Designing a minibinder against ribosomal protein bS6

The binder covered a face of the target's β-sheet, where hydrophobic and aromatic side chains lay among charged ones, along with a neighbouring loop and part of the C-terminal helix. The target was small ribosomal subunit protein bS6 from an unclassified Nitrospinota bacterium, and the binder was a three-helix protein of 91 residues. All structures and outcomes here were computed, and none was confirmed by experiment.

Target sequence: MRPYESIFVLKPDLDEKKVDGQIEKVKEFIEKNGGKVITLEKWGKKKLAYIVKKNRFGIYVFIHFESEPALISNLQRNYKLNEDIIRYMTVLYKESAKKAAPEERASSGLQNAEGVTEAEDDMIEGAL

Starting binder: DSKEQKELHREFRNLRKAYRKYRKNPGSKKARKNYRKAKRRFAKALKRFMREDMGMDTKKDAKKNYRKYMMLFRFLLQEVKRLVAEEEAQQ

Folding the sequences together gives this model.
Amino acid sequence: MRPYESIFVLKPDLDEKKVDGQIEKVKEFIEKNGGKVITLEKWGKKKLAYIVKKNRFGIYVFIHFESEPALISNLQRNYKLNEDIIRYMTVLYKESAKKAAPEERASSGLQNAEGVTEAEDDMIEGAL
Amino acid sequence: DSKEQKELHREFRNLRKAYRKYRKNPGSKKARKNYRKAKRRFAKALKRFMREDMGMDTKKDAKKNYRKYMMLFRFLLQEVKRLVAEEEAQQ
């Protein structure tokens, strides 16, 4: 079992019952396939940075769960086939993360680049 | 549209342009540097937008809001790359 984070974005025109139904479907998919939902958070309807499939808004749902790695490809496929989900992403959950190789970057001189964290720095400075 | 929303849209467009140029010439030091700068500017704009328009201050409730910021930044960066790849496929 490994920890994961997932975000999925629902169409903005879904009413509350449909939103809750979609959320329940995702939870059930994870649990039925041996995963464990730890937290789920509705971020609400948010204006998008650009138009996504003719939508300026989306209903953002954030989910933290544990599962075997094999579940992830099936979850991503489940998202892809869902007409009400317009975008999605799933990544490993990082607790500010031992893997993010801590204070070595902080002491290297790049840390004086305005106090960003190593994970943020990796996305800005890292390989493309 | 708020000031922060307009700034975010502007920096998203700038990031797309910089990534597009980098994709066309990945060996260019200038293109790489400009793409890195665009990512940094976009990250700052996203933090401001999240604080002012979404109520998600990365300094308050830092663990939760910083994690949301990082997830959203990664998500939107993936979207920039997907949009540019779609442009390239139309050529």

At the start, binder helix 3 laid M71 and F75 on the sheet, while helix 1 ran along the target loop around A49 and Y50. A script made each mutant from the incumbent, the best design so far, and replacements were carried forward only when the mutant outperformed it.

The first mutant combined M71N and E79F in helix 3. M71 had rested on target E5, S6, I7, F62, M89 and V91, while E79 had hydrogen-bonded to target Y50 and formed a salt bridge with target R87. The mutant was predicted to bind worse. It could not be placed reliably on the target, so its contacts were unknown, and either replacement could have been responsible.

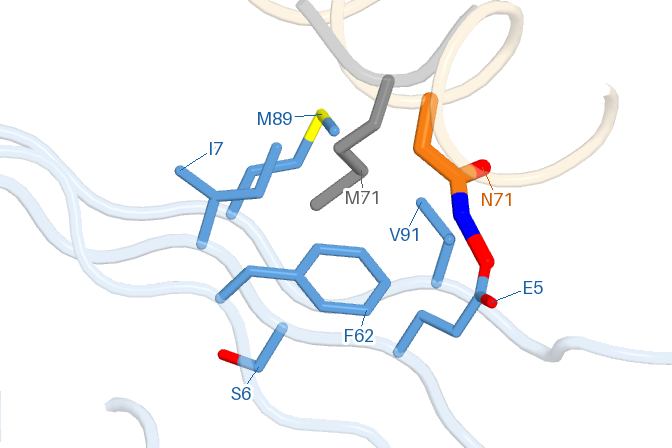
M71N is shown with the old side chain in gray, the new one in orange, and target E5, S6, I7, F62, M89 and V91 in blue. The close-ups each come from a single predicted structure, whose polar contacts are dashed; the text counts only contacts that most of the models share.

Y22H changed a helix 1 residue that had no lasting contact with the target. Predicted binding stayed about the same. Although the binder shifted, histidine found no steady partner either, consistent with a position outside the interface.

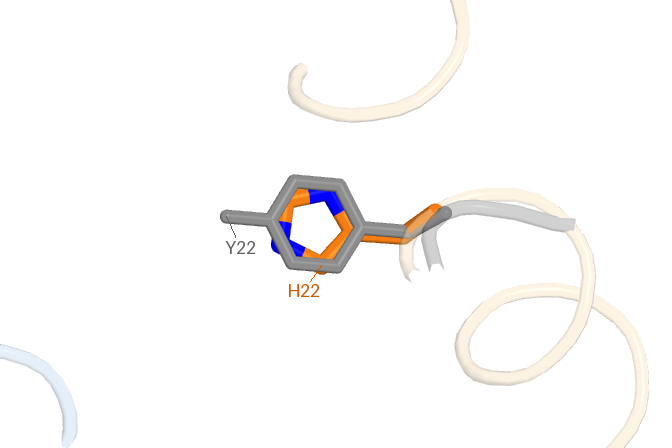
Y22H is shown with the old binder overlaid on the new pose and no target residue close enough to draw.

H9L in helix 1 came with A43N in helix 2. H9 had hydrogen-bonded to the backbone of target L48 and A49, and A43 had grazed target I124. This mutant matched the incumbent in silico. In a shifted pose, L9 only brushed target Y50 and N43 still grazed target I124, suggesting that the histidine's hydrogen bonds were dispensable.

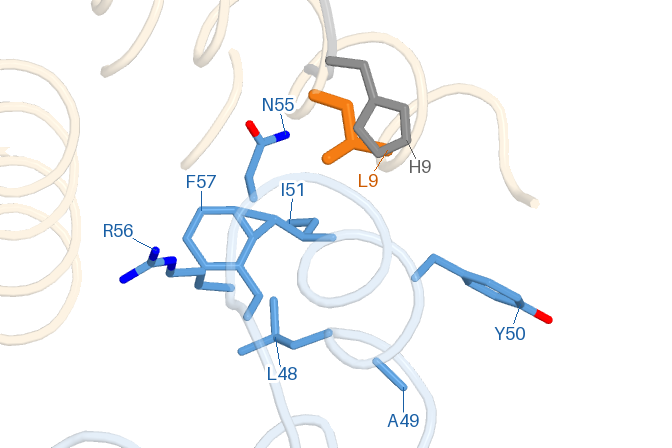
H9L is shown near target L48, A49, Y50 and R56.

The next mutant carried K47E in helix 2 and R67D in helix 3. Binder K47 had lacked a steady partner, while R67 had formed a salt bridge with target E5 and touched target Y93 and the K94 backbone. The modelled interface was about as good as before. D67 sat near the like-charged E5 but hydrogen-bonded to Y93, and the shifted binder brought K63 against target E95 and Y66 against target L128. These gains may have offset the lost salt bridge.

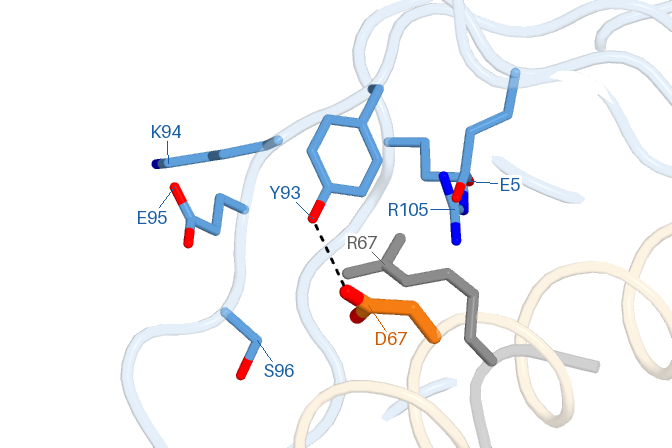
R67D is shown with target E5, Y93, K94 and E95.

R74E and F75K altered adjacent residues of helix 3. R74 had leaned on target M89, and F75 had covered target I7, V9, R87, Y88 and M89. The result was expected to be a far weaker binder, and no reliable pose emerged. Burying a lysine's charge on that largely nonpolar patch would probably be costly, though the charge reversal beside it may also have contributed.

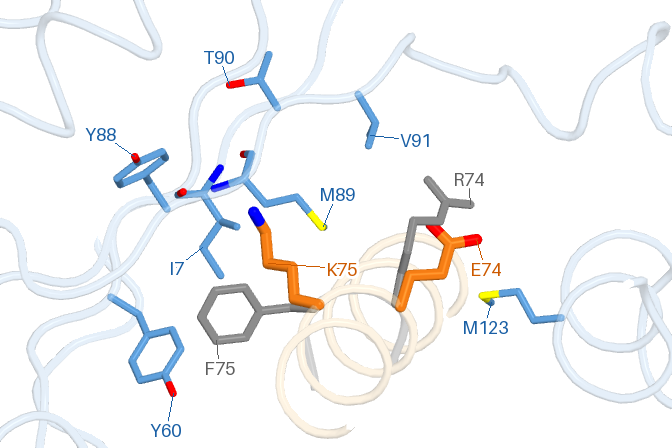
F75K and R74E are overlaid on the earlier design's pose, near target I7, Y60, Y88 and M89.

M71S and F75Y changed the helix 3 residues that had both lain against target I7 and M89. Performance in silico was essentially unchanged. The binder shifted, with S71 hydrogen-bonding to target E5 and touching F62, and Y75 lying against target Y60, R87 and M89. Methionine was therefore not essential at position 71 in this pairing, and tyrosine probably preserved much of what the phenylalanine ring had supplied.

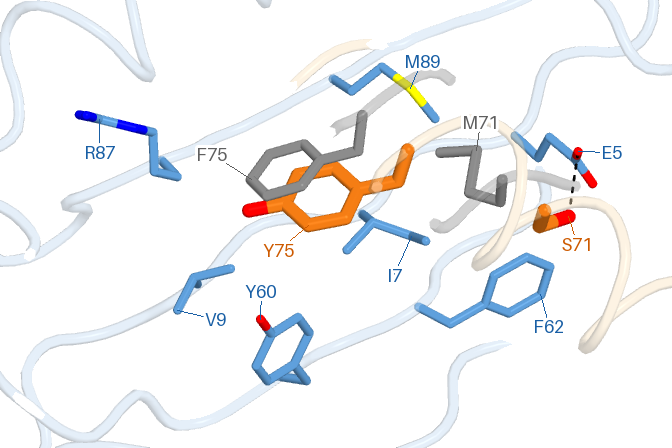
F75Y and M71S are shown with target E5, Y60, F62, R87 and M89.

M56F, in the loop before helix 3, was paired with Y69L within that helix. M56 had touched target W43, whereas Y69 had made no persistent contact. The modelled interface improved, and this mutant became the incumbent. F56 stayed against W43, L69 reached target L128, and in the shifted pose binder K64 gained a salt bridge with target E41. An aromatic partner for the tryptophan and a new leucine contact were both plausible causes, but neither was tested alone.

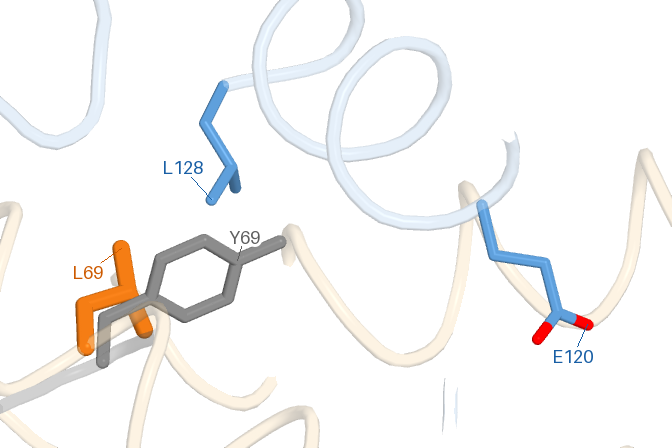
Y69L is shown with target E120 and L128.

Y35F in helix 2 and L76Y in helix 3 followed. In the incumbent, Y35 had only skimmed target E120, and L76 had done the same with target Y50. The pair was predicted to bind better and was kept. F35 remained marginal, but Y76 settled against target A49 and Y50 and hydrogen-bonded to the A49 backbone and to target Y60. Binder L8 also gained contact with A49, and binder D1 a salt bridge with target R56. The tyrosine seemed the likelier contributor, since its ring could span the gap to the loop and deliver a hydroxyl to polar partners.

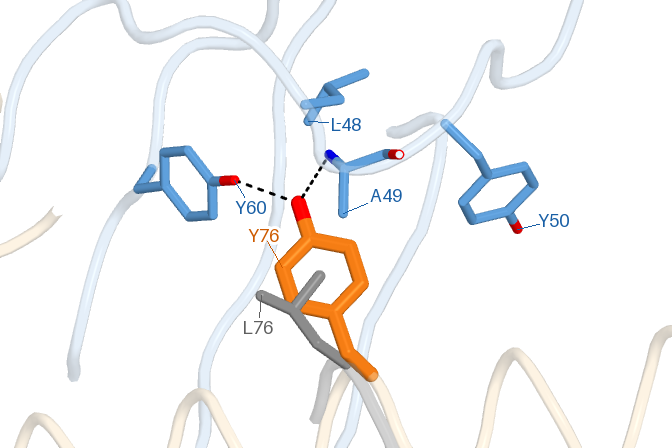
L76Y is shown with target L48, A49, Y50 and Y60.

K47F in helix 2 and Y66N in helix 3 faced the target's C-terminal end. Binder K47 had by now come to touch target L128 and hydrogen-bond to its backbone, and Y66 had rested on target E125 and L128. The mutant underperformed in silico. F47 met target I124, A127 and L128 without the hydrogen bond, N66 retained only L128, and binder M71 lost target V91. The added nonpolar contact apparently did not make up for these losses.

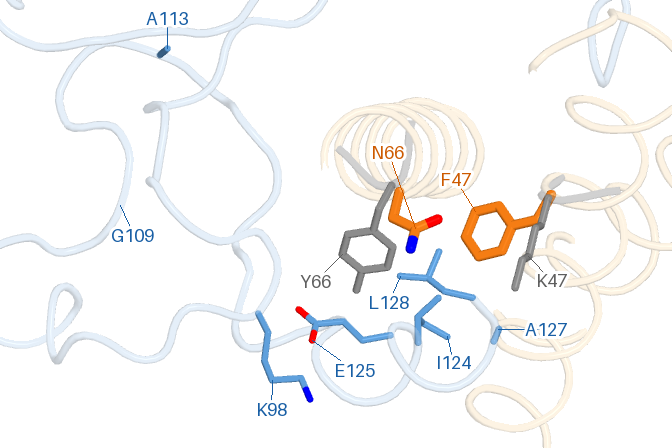
K47F and Y66N are shown with target I124, E125, A127 and L128.

K81A and R82N removed positive charges from helix 3. K81 had formed a salt bridge with target E120, while R82 had sat close to the like-charged target R87. The modelled interface deteriorated. Neither new residue held a contact, and as the binder moved, its K64 lost the salt bridge to target E41 and its E79 no longer lay against target Y50 and R87. Any relief of repulsion seemed to be outweighed.

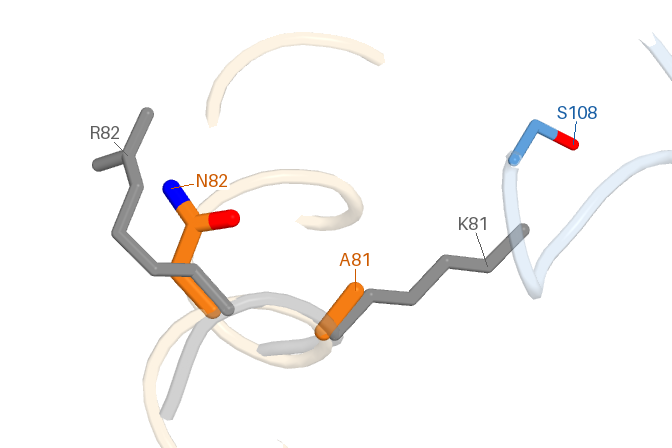
K81A and R82N are shown near target S108, with the old binder overlaid on the new pose.

Another mutant joined R40K in helix 2 to F75L in helix 3. R40 had touched target A127, and F75 still occupied the sheet patch around target I7 and V9. It was expected to be a weaker binder. K40 kept A127 and added target M123, but L75 lost I7 and V9 and scarcely reached target R87, Y88 and M89. Together with the tolerated tyrosine, this suggested that position 75 needed the reach of an aromatic ring as well as hydrophobicity.

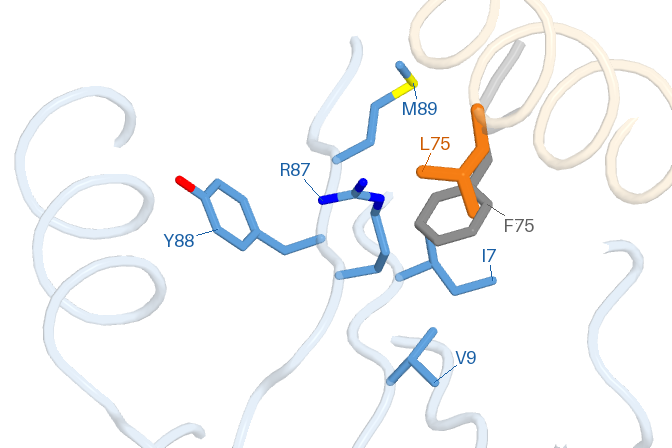
F75L is shown with target I7, V9, R87, Y88 and M89.

Y76I was made alone, at the tyrosine that had linked target A49, Y50 and Y60. It was predicted to bind worse. Isoleucine made no stable contact, and the binder also lost its L8 contact with target A49 and its D1 salt bridge with target R56. This single replacement supported the value of Y76, as isoleucine, like the original leucine, was probably too short and had no hydroxyl to offer.

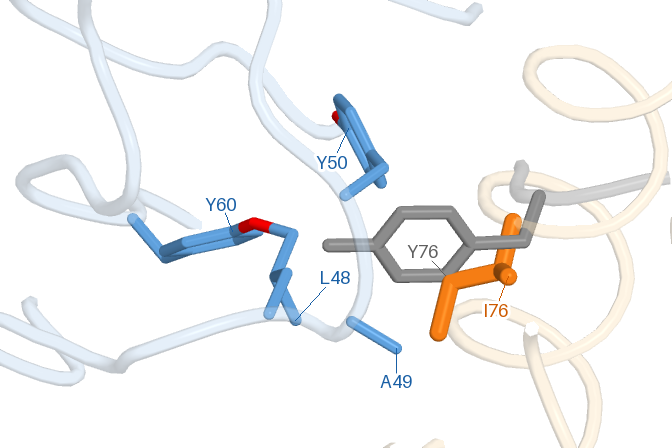
Y76I is shown with target L48, A49, Y50 and Y60.

L8Y in helix 1 was combined with K68R in helix 3. L8 had touched target A49, while K68 had formed a salt bridge with target E41 and lain on W43. The mutant outperformed the incumbent in silico and took its place. Y8 lay against target L48 and A49 and hydrogen-bonded to the backbone of target K47 and A49, while R68 repeated the lysine's contacts. Although binder Y76 came away from target Y50, a further tyrosine gripping the loop's backbone was the likeliest source of the gain.

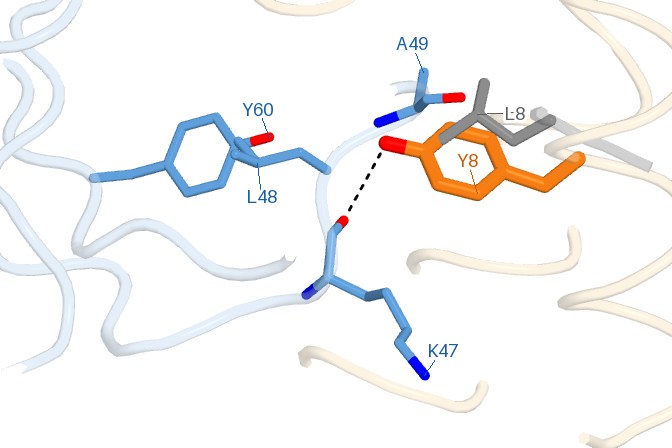
L8Y is shown with target K47, L48, A49 and Y60.

F12L changed only the helix 1 phenylalanine that had rested on target A49 and Y50. The modelled interface deteriorated sharply. The binder adopted a different pose, in which L12 met target Y93. The ring had probably helped to seat helix 1 against the loop in a way that the smaller leucine could not.

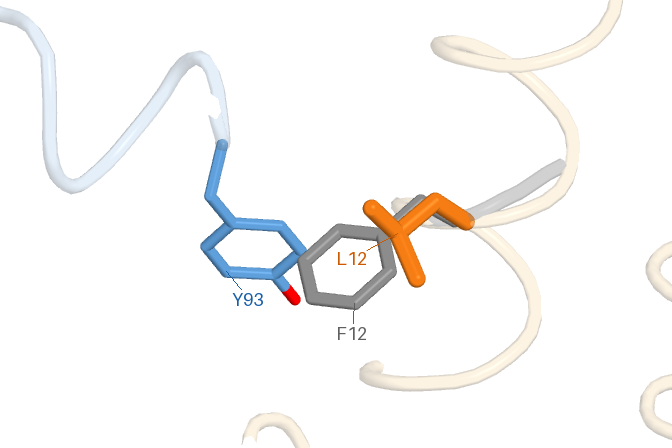
F12L is shown near target Y93, with the old binder overlaid on the new pose.

L77V and Q78K were neighbours in helix 3. L77 had touched target E120, and Q78 had lain on target M89 and hydrogen-bonded to the Y88 backbone. This mutant was predicted to bind far worse. In a shifted pose, V77 hardly reached E120, K78 had no steady partner, and binder M54 and M71 lost target W43 and V91 respectively. A shorter side chain less suited to a helix, a new charge beside the sheet, or both may have unseated helix 3.

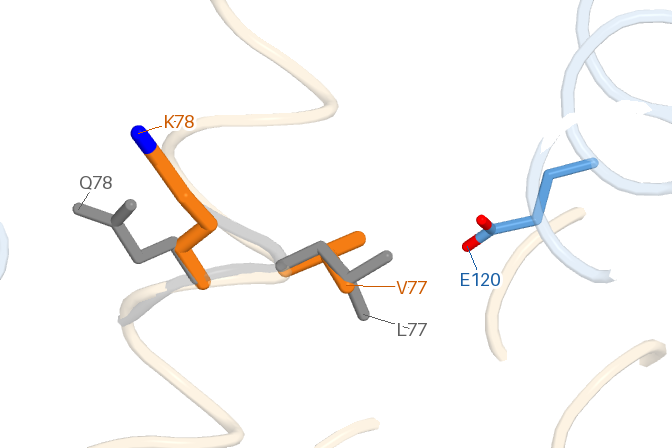
Q78K and L77V are shown near target E120, with the old binder overlaid on the new pose.

Y8H and F12D both lay in helix 1, where Y8 had bonded to the backbone of target K47 and A49, and F12 had covered target A49 and Y50. The mutant underperformed by a wide margin in silico. H8 touched A49 without the hydrogen bonds, D12 only grazed Y50, and binder Y76 lost its bond to the A49 backbone. Given the F12L result, losing that ring probably mattered, though the histidine may have added to the cost.

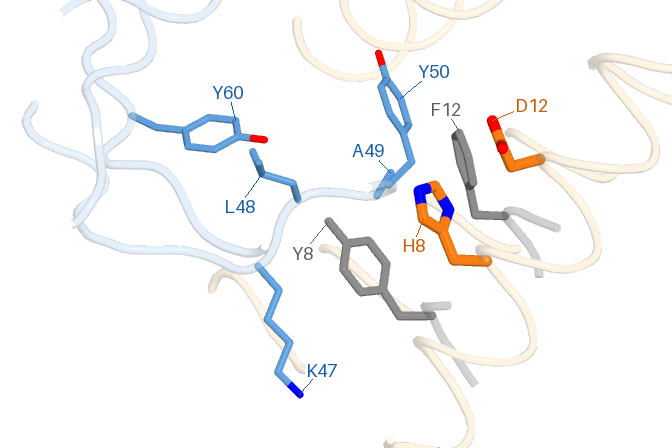
Y8H and F12D are shown with target K47, L48, A49, Y50 and Y60.

Q5S shortened a helix 1 residue that had leaned on target K47. The mutant was expected to be a stronger binder and became the incumbent. S5 made only faint contact with that lysine, while binder Y76 regained target Y50 and binder M70 lost target L128. A smaller side chain may have let the loop settle, but the contacts did not clearly explain the gain.

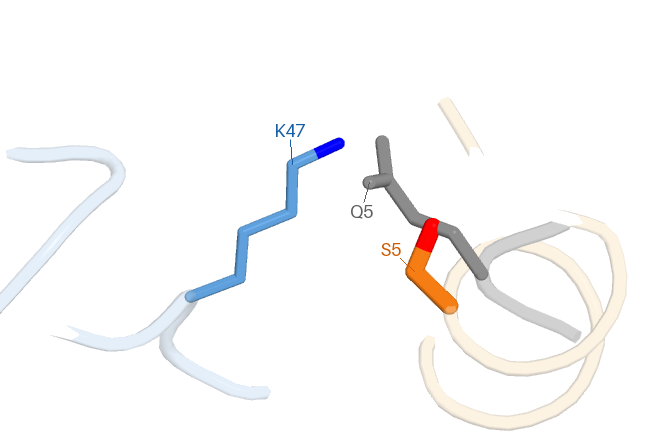
Q5S is shown with target K47.

That mutant was the best design overall. It carried Q5S, L8Y, Y35F, M56F, K68R, Y69L and L76Y, had a confidently modelled interface, and was predicted to bind far better than the starting binder.

Final binder: DSKESKEYHREFRNLRKAYRKYRKNPGSKKARKNFRKAKRRFAKALKRFMREDMGFDTKKDAKKNYRRLMMLFRFYLQEVKRLVAEEEAQQ

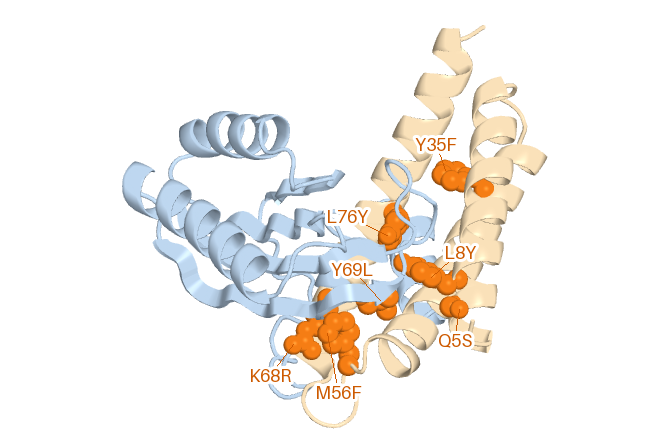
The final complex is shown with the target in pale blue, the binder in pale orange, and side chains that differ from the start as orange spheres.

The predictions favored aromatic side chains around the target loop from K47 to Y50: tyrosines at binder positions 8 and 76, which hydrogen-bonded to its backbone and to target Y60, and phenylalanine at 12, with a small serine preferred to glutamine at 5. On the sheet, they favored an aromatic ring at binder position 75. Methionine at 71 filled the adjoining patch, although serine was tolerated alongside Y75. The best design also set F56 against target W43, K64 and R68 against target E41, and L69 against target L128, though none of these was tested separately.

The clearest things to avoid were aliphatic replacements for binder F12 and Y76. Paired replacements also argued against leucine or lysine at 75, and against M71N with E79F, L77V with Q78K, K81A with R82N, and K47F with Y66N, each of which gave up a hydrogen bond or salt bridge to the target. Binder positions 9, 22, 43 and 67 accepted the replacements tried in the starting design with little change in predicted binding.